# Shaping a minibinder against ribosomal protein uS8

The target is uS8, a protein of the small ribosomal subunit, here from the Patescibacteria group. The site addressed by the starting binder mixes exposed hydrophobic side chains with positively charged lysines and arginines.

Target sequence: MKACFPELKNHLGNMNPIANMFTRIANASRARHESVSVPYSKFKMEIIKLLQDKKYLTESARRGKKNKRTIEVGLRYEQDAPVIHGIKMISKQSQRIYGGWQELKSFRSSRGMVIVSTSKGLLSAKDAEKEKVGGEIIARIW

The binder has 65 residues and three helices, and starts as: GVDFPALRRRFLAVARYGSPAEREEFKDILSDVSFDLEKSSRPRDQRINRAIQAMLRHLDRLAAQ

Backbone model:
Amino acid sequence: MKACFPELKNHLGNMNPIANMFTRIANASRARHESVSVPYSKFKMEIIKLLQDKKYLTESARRGKKNKRTIEVGLRYEQDAPVIHGIKMISKQSQRIYGGWQELKSFRSSRGMVIVSTSKGLLSAKDAEKEKVGGEIIARIW
Amino acid sequence: GVDFPALRRRFLAVARYGSPAEREEFKDILSDVSFDLEKSSRPRDQRINRAIQAMLRHLDRLAAQ
């Protein structure tokens, strides 16, 4: 399986804050930085916490004042390589992608993790399937 | 670059007709754009960023009503 960071950075991604966050993470990982700063949002913080829980990222910290808040995202490395090898957005603002819990198996055929936004919160596709909930399929990380 | 005319048109629609959830989502977009513009020393980018900050304050005022 080869490391792949899709061309998230070449889109007009100014209108997609989640894609922009992943681009910033990918770029900082390629440059071997210990951390990267991204603009805060509640949804971003939820994604980052899920990735921490699944050992893709290290610790994170909220920083700054209320109108300029950021998240400092810790990047994880193993054996001198980023733990995150690739990220691909599935849902986009122009086309949101949803699936029931039974459809989540098709998104799990690759190694890694798929992020799903459900009524029970932000879950991996594996956990969403276990909880028998579906939702918006956000991104694949490997 | 930033497509400010499109951003301003969407702001006007969201401020006039948007739900609270739509306004919060757009604030996240504005904050993301502002994050990058704050790194620029170009006067045009600073003018755009000031307009974006005014839009954010307006949406904050609407949320407080």

All structures and outcomes here are model predictions, and none has been tested experimentally.

Helix 2 makes most of the initial contacts. Binder F35 rests against target R24, S37, V38, P39 and T70, while binder L7 and I29 meet target M15. The binder's acidic E25, D32, D36 and E38 pair with target R96, K44, R24 and K68, respectively. Each round changes the best design so far, and only improvements are carried forward.

## The middle of helix 2

Round 1, L7V/D32H, is predicted to give a worse binder. No reliable bound pose emerges. Binder D32 had touched target P17, hydrogen-bonded to N20 and paired with K44. Histidine lacks its negative charge, a plausible cause, although shortening binder L7 beside target M15 may also matter.

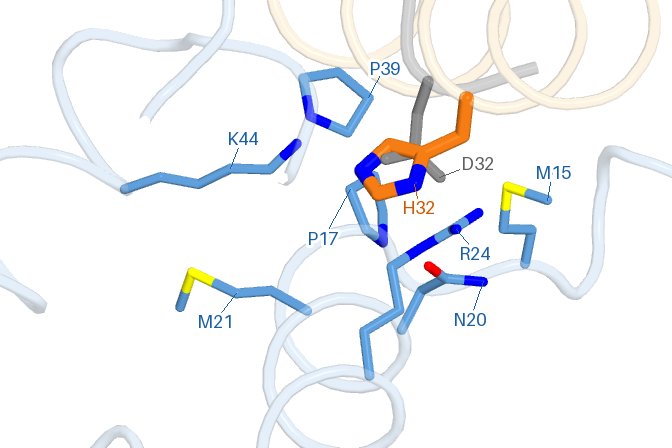
D32H, with the old side chain in gray, the new one in orange, and target residues including P17, N20 and K44 in blue. These views use one predicted model apiece and draw its polar contacts as dashes; the text goes by what most predictions agree on, which may be fewer bonds.

What D32V/F35P produces in round 2 is weaker predicted binding. Again the binder cannot be placed with confidence. Valine cannot form the polar bonds of D32, while proline removes the aromatic ring of F35 and tends to disrupt helices. Either could be responsible.

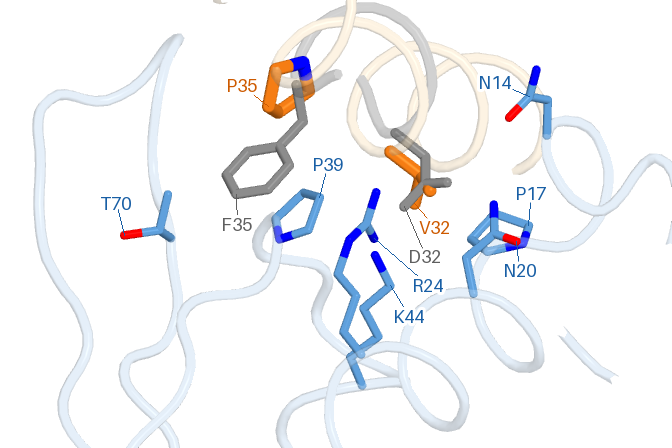
D32V/F35P laid onto the earlier design's pose, with target N20, R24, P39, K44 and T70.

## Helix 3 and the loop around target N67

For R57D in round 3, the predicted binding outlook is positive. Binder R57 had no stable partner, whereas aspartate forms a salt bridge with target K66 and a hydrogen bond to N67. Binder L56 also settles against N67. An acid probably suits this basic loop better than another positive charge, and D57 is kept.

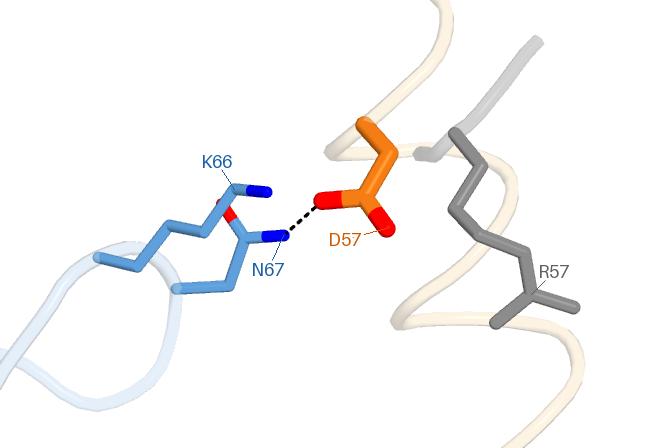
R57D with target K66 and N67.

The modelled interface for D57A, in round 4, is likely worse than that of the best design so far. Alanine loses both polar bonds, and binder L56 leaves target N67. This suggests that aspartate contributes something of its own, beyond removing the arginine.

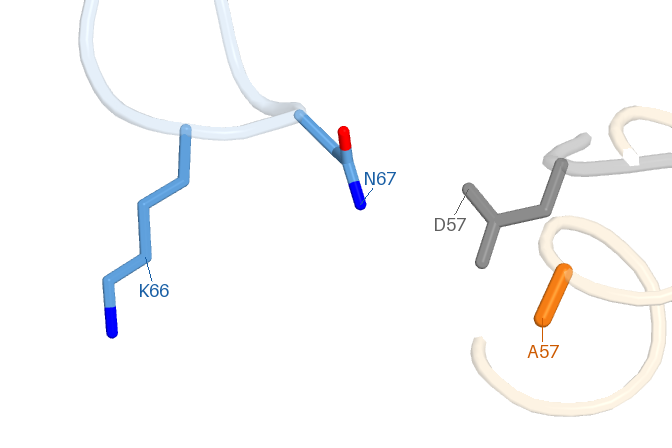
D57A with target K66 and N67.

Round 5 brings E24D/D60E, and the predicted call is better. Binder position 24 has no lasting contact before or after, and position 60 loses a faint one with target N67. The contacts do not explain the gain. Both changes, which alter length while preserving charge, are carried forward.

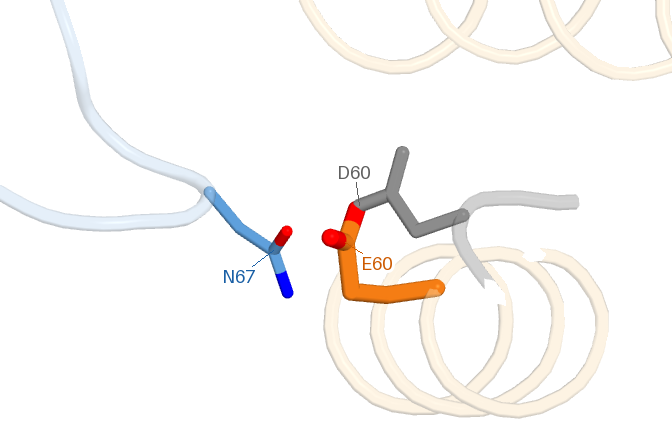
D60E with target N67.

## Along the face of helix 2

Round 6, D28S/V33G, is predicted to give a far worse binder. Binder D28 had grazed target P17 and S41, and V33 had rested on target M15. The variant has no dependable pose. Glycine removes a hydrophobic side chain and may loosen the helix, but its effect cannot be separated from the lost charge at 28.

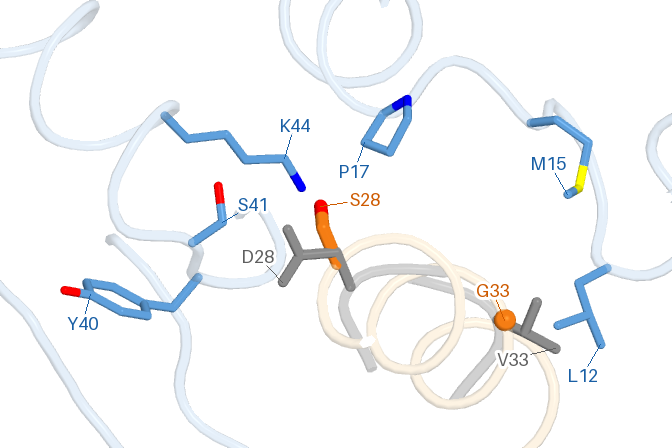
D28S/V33G with target M15, P17, S41 and K44.

In round 7, E38G produces weaker predicted binding. Binder E38 had lain against target K68 and formed a salt bridge with it, and glycine does neither. The cost may come from that lost pairing, from a more flexible helix, or both.

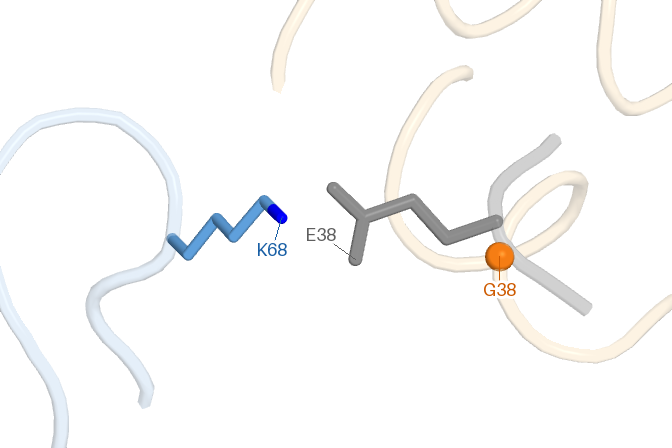
E38G with target K68.

## Helix 1 and the target's N-terminal stretch

The computed binding outlook for R10E/A13R, in round 8, is positive. Where binder R10 lay on target L12, glutamate meets F5 and E7 and hydrogen-bonds to the backbone of E7. Binder position 13, previously out of contact, now brushes target C4, F5 and P6.

Their neighbors join in: binder L7 meets target L8, binder R9 pairs with target E7, and binder V14 touches target F5. This broader contact with the N-terminal stretch probably explains the gain, though neither change is tested alone. Both are kept.

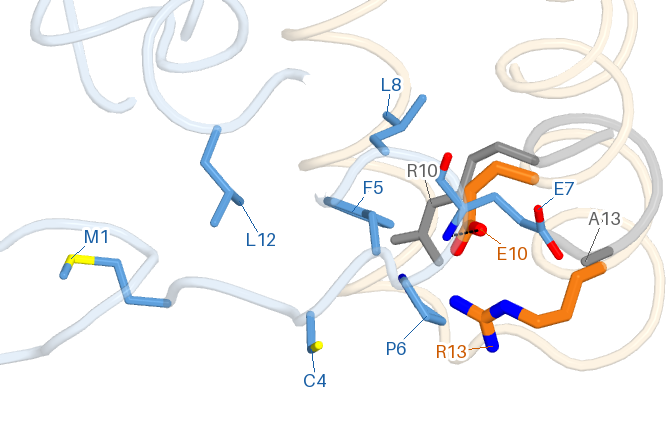
R10E/A13R with target C4, F5, P6, E7, L8 and L12.

## The start of helix 2

Round 9 tries K27Y, whose modelled interface is likely worse than that of the best design so far. The lysine had no regular partner, and tyrosine only skims target Y40. Binder D24 gains a salt bridge to target K42, and binder D28 gains contacts with target P17 and S41. These additions leave the decline unexplained.

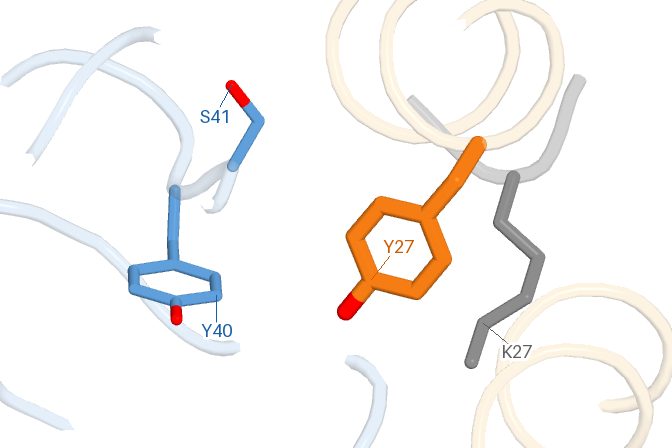
K27Y with target Y40 and S41.

For E10R/E22D/E25Y/E38G in round 10, the predicted call is far worse. The binder shifts, and its position 25 trades target F5 for M15, P17 and Q93. Binder R10 loses the backbone bond to target E7, D22 loses a light touch on F5, and G38 gives up K68. The contacts that binder L7, R9 and V14 gained in round 8 also vanish, and together these losses appear to outweigh the tyrosine's new hydrogen bonds.

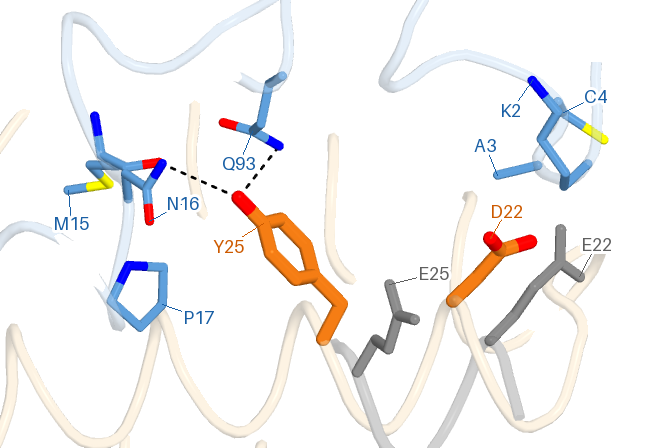
E25Y and E22D with target A3, M15, P17 and Q93.

Round 11, E25R/K27Y, is expected to give a far worse binder. Binder E25 had rested on target F5, but arginine sits near the like-charged target R96. Binder Y27 grazes target Y40 and S41, and helix 1 loses contacts with E7 and L8. Since K27Y alone costs less, repulsion at position 25 plausibly adds to the damage.

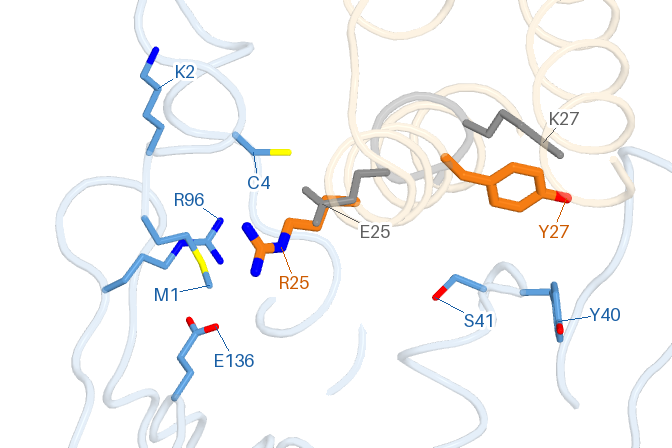
E25R/K27Y with target Y40, S41 and R96.

What K27Y/H58R produces in round 12 is weaker predicted binding. The tyrosine again just reaches target Y40, and binder position 58 has no stable contact either way. Binder D24 pairs with target K42, but binder I29 leaves target L8 and binder E38 leaves target K68. H58R does not rescue K27Y.

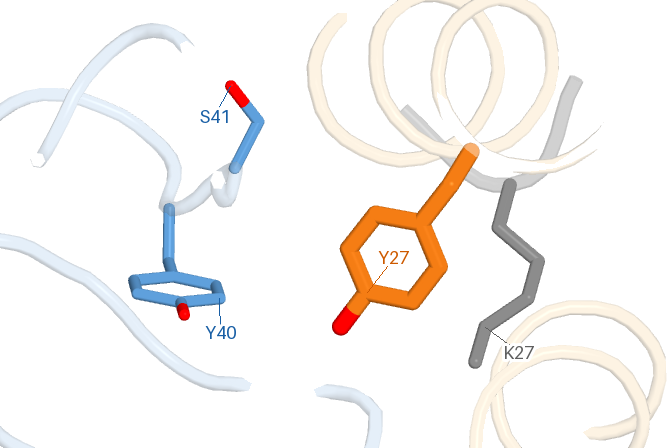
K27Y beside target Y40 and S41.

Round 13 combines E25Y/S31T/E38G/H58Y, and the predicted binding outlook is negative. Binder Y25 spreads beyond target F5 onto residues including A3, L8 and P17, and T31 sits more firmly on target P39. Binder Y58 finds no partner, and G38 loses target K68. As the pose shifts, helix 1 exchanges contacts with target F5, E7 and L8 for L12. The bulky ring at 25 may be competing with helix 1 for the same surface.

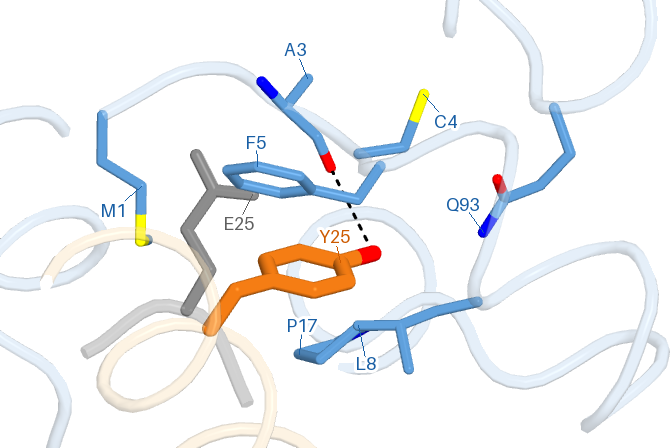
E25Y with target M1, A3, C4, F5, L8 and P17.

## The central patch and its flanks

In round 14, the modelled interface for I29D/D32S/Q53M/L56K is far worse than that of the best design so far. No convincing pose remains. Binder I29 had nestled among target F5, L8, M15 and P17, an unfavorable setting for a charge, and D32 had paired with target R24 and K44. Those changes are the likeliest causes, though binder Q53 and L56 had also touched target K68 and N67, respectively.

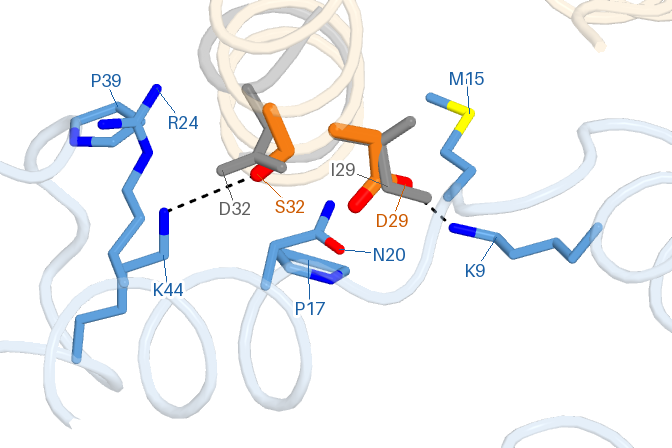
D32S and I29D with target M15, P17, N20, R24 and K44.

Round 15 is E10D/R13E/E25K/D57L, and the predicted call is far worse. Binder positions 10 and 13 lose the N-terminal stretch, perhaps partly because aspartate has less reach than glutamate. Binder K25 approaches target R96, repeating the charge conflict of round 11. Binder L57 still touches target N67, but its side chain cannot hydrogen-bond.

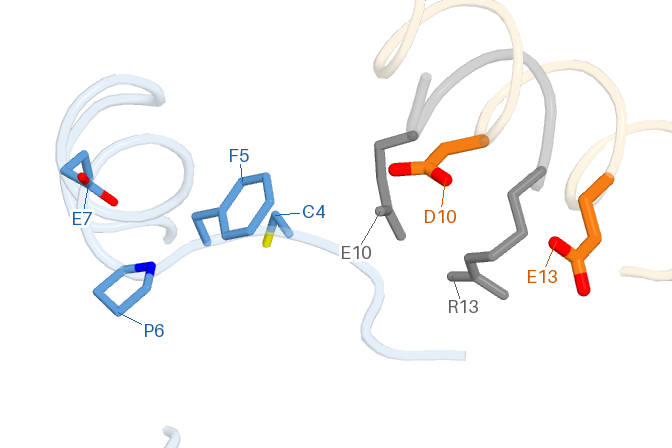
E10D and R13E with target C4, F5, P6 and E7.

Round 16, D32N/F35L, is predicted to give a far worse binder. Binder N32 hydrogen-bonds to target R24 and touches P39, but the salt bridges to R24 and K44 are gone. Leucine keeps most of the phenylalanine's partners but misses target T70, and the pose shifts. Although both changes look conservative, the charge, the ring or both seem important.

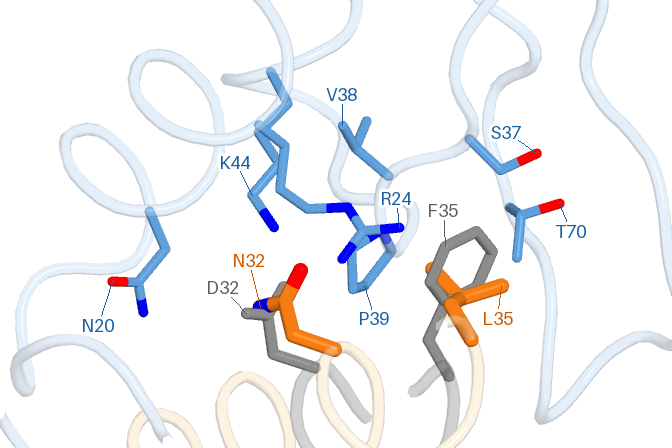
D32N/F35L with target N20, R24, P39, K44 and T70.

In round 17, R13V/E25R/D28Q/V33H produces far weaker predicted binding. The replaced residues had touched the target's N-terminal stretch, S41 and M15, and the variant has no trustworthy pose. A positive charge at 25 is again a suspect, as is a larger, more polar residue beside target M15, but no cause is isolated.

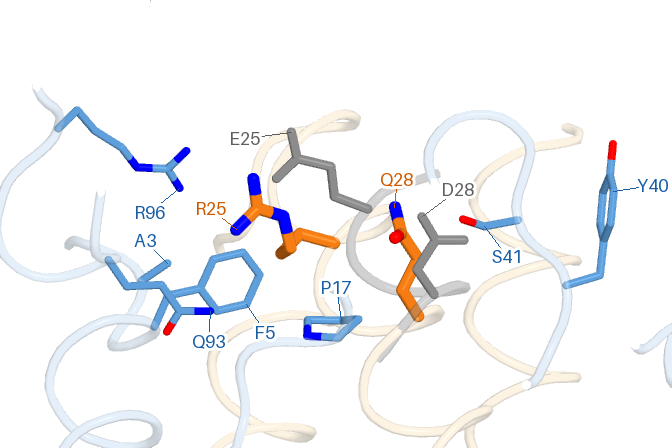
E25R and D28Q with target F5, P17, S41 and R96.

For K27Y/S34E/Q46R/A51R in round 18, the predicted binding outlook is positive. Unlike the lysine, binder Y27 lies against target Y40 and S41. Binder D24 and D28 gain the same contacts as in round 9, while binder E38 and Q53 release target K68.

Positions 34, 46 and 51 make no lasting target contact before or after. Because K27Y alone is unfavorable, one or more of them presumably helps indirectly, in a way the contacts do not reveal. All four changes are kept.

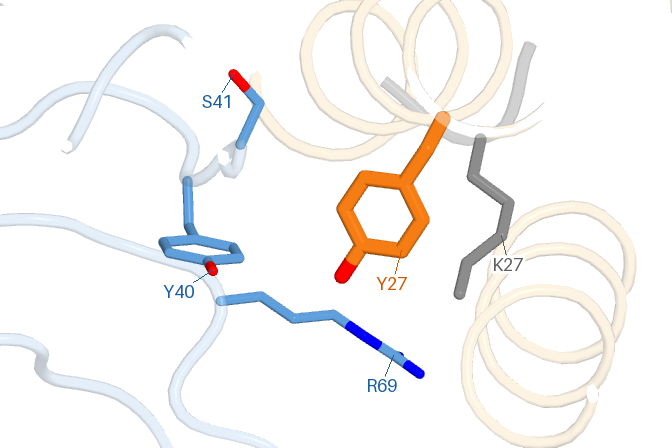
K27Y with target Y40, S41 and R69.

## The whole interface

The round 18 design is the best overall, with a confidently modelled interface and far better predicted binding than the start. It carries R10E/A13R/E24D/K27Y/S34E/Q46R/A51R/R57D/D60E.

Final sequence: GVDFPALRREFLRVARYGSPAERDEFYDILSDVEFDLEKSSRPRDRRINRRIQAMLDHLERLAAQ

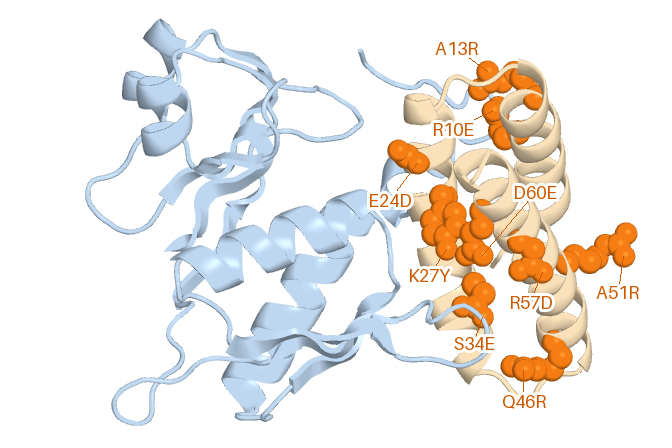
The final complex, with the target in pale blue, the binder in pale orange, and side chains that differ from the start as orange spheres.

The predictions favor a helix 2 that surrounds hydrophobic contacts with acids. Binder F35 supplies an aromatic ring beside target P39 and T70, and I29 a nonpolar side chain against target F5 and P17. Binder D24 pairs with target K42, E25 with R96, D28 and D32 with K44, and D36 with R24.

On one flank, they favor binder E10 and R13 together, hydrogen-bonding to the target's N-terminal backbone, with nonpolar L7 and V14 against target L8 and F5. On the other, they favor an acid at binder position 57, which in the final model joins E60 in pairing with target R69.

The changes to avoid, judging mostly from combined variants, are a positive charge at binder position 25, a charge at 29, loss of the acid at 32 or the ring at 35, and glycine or proline within helix 2. Tyrosine at 27 is favored only alongside its round 18 companions, so extra contacts alone are no guarantee of better predicted binding.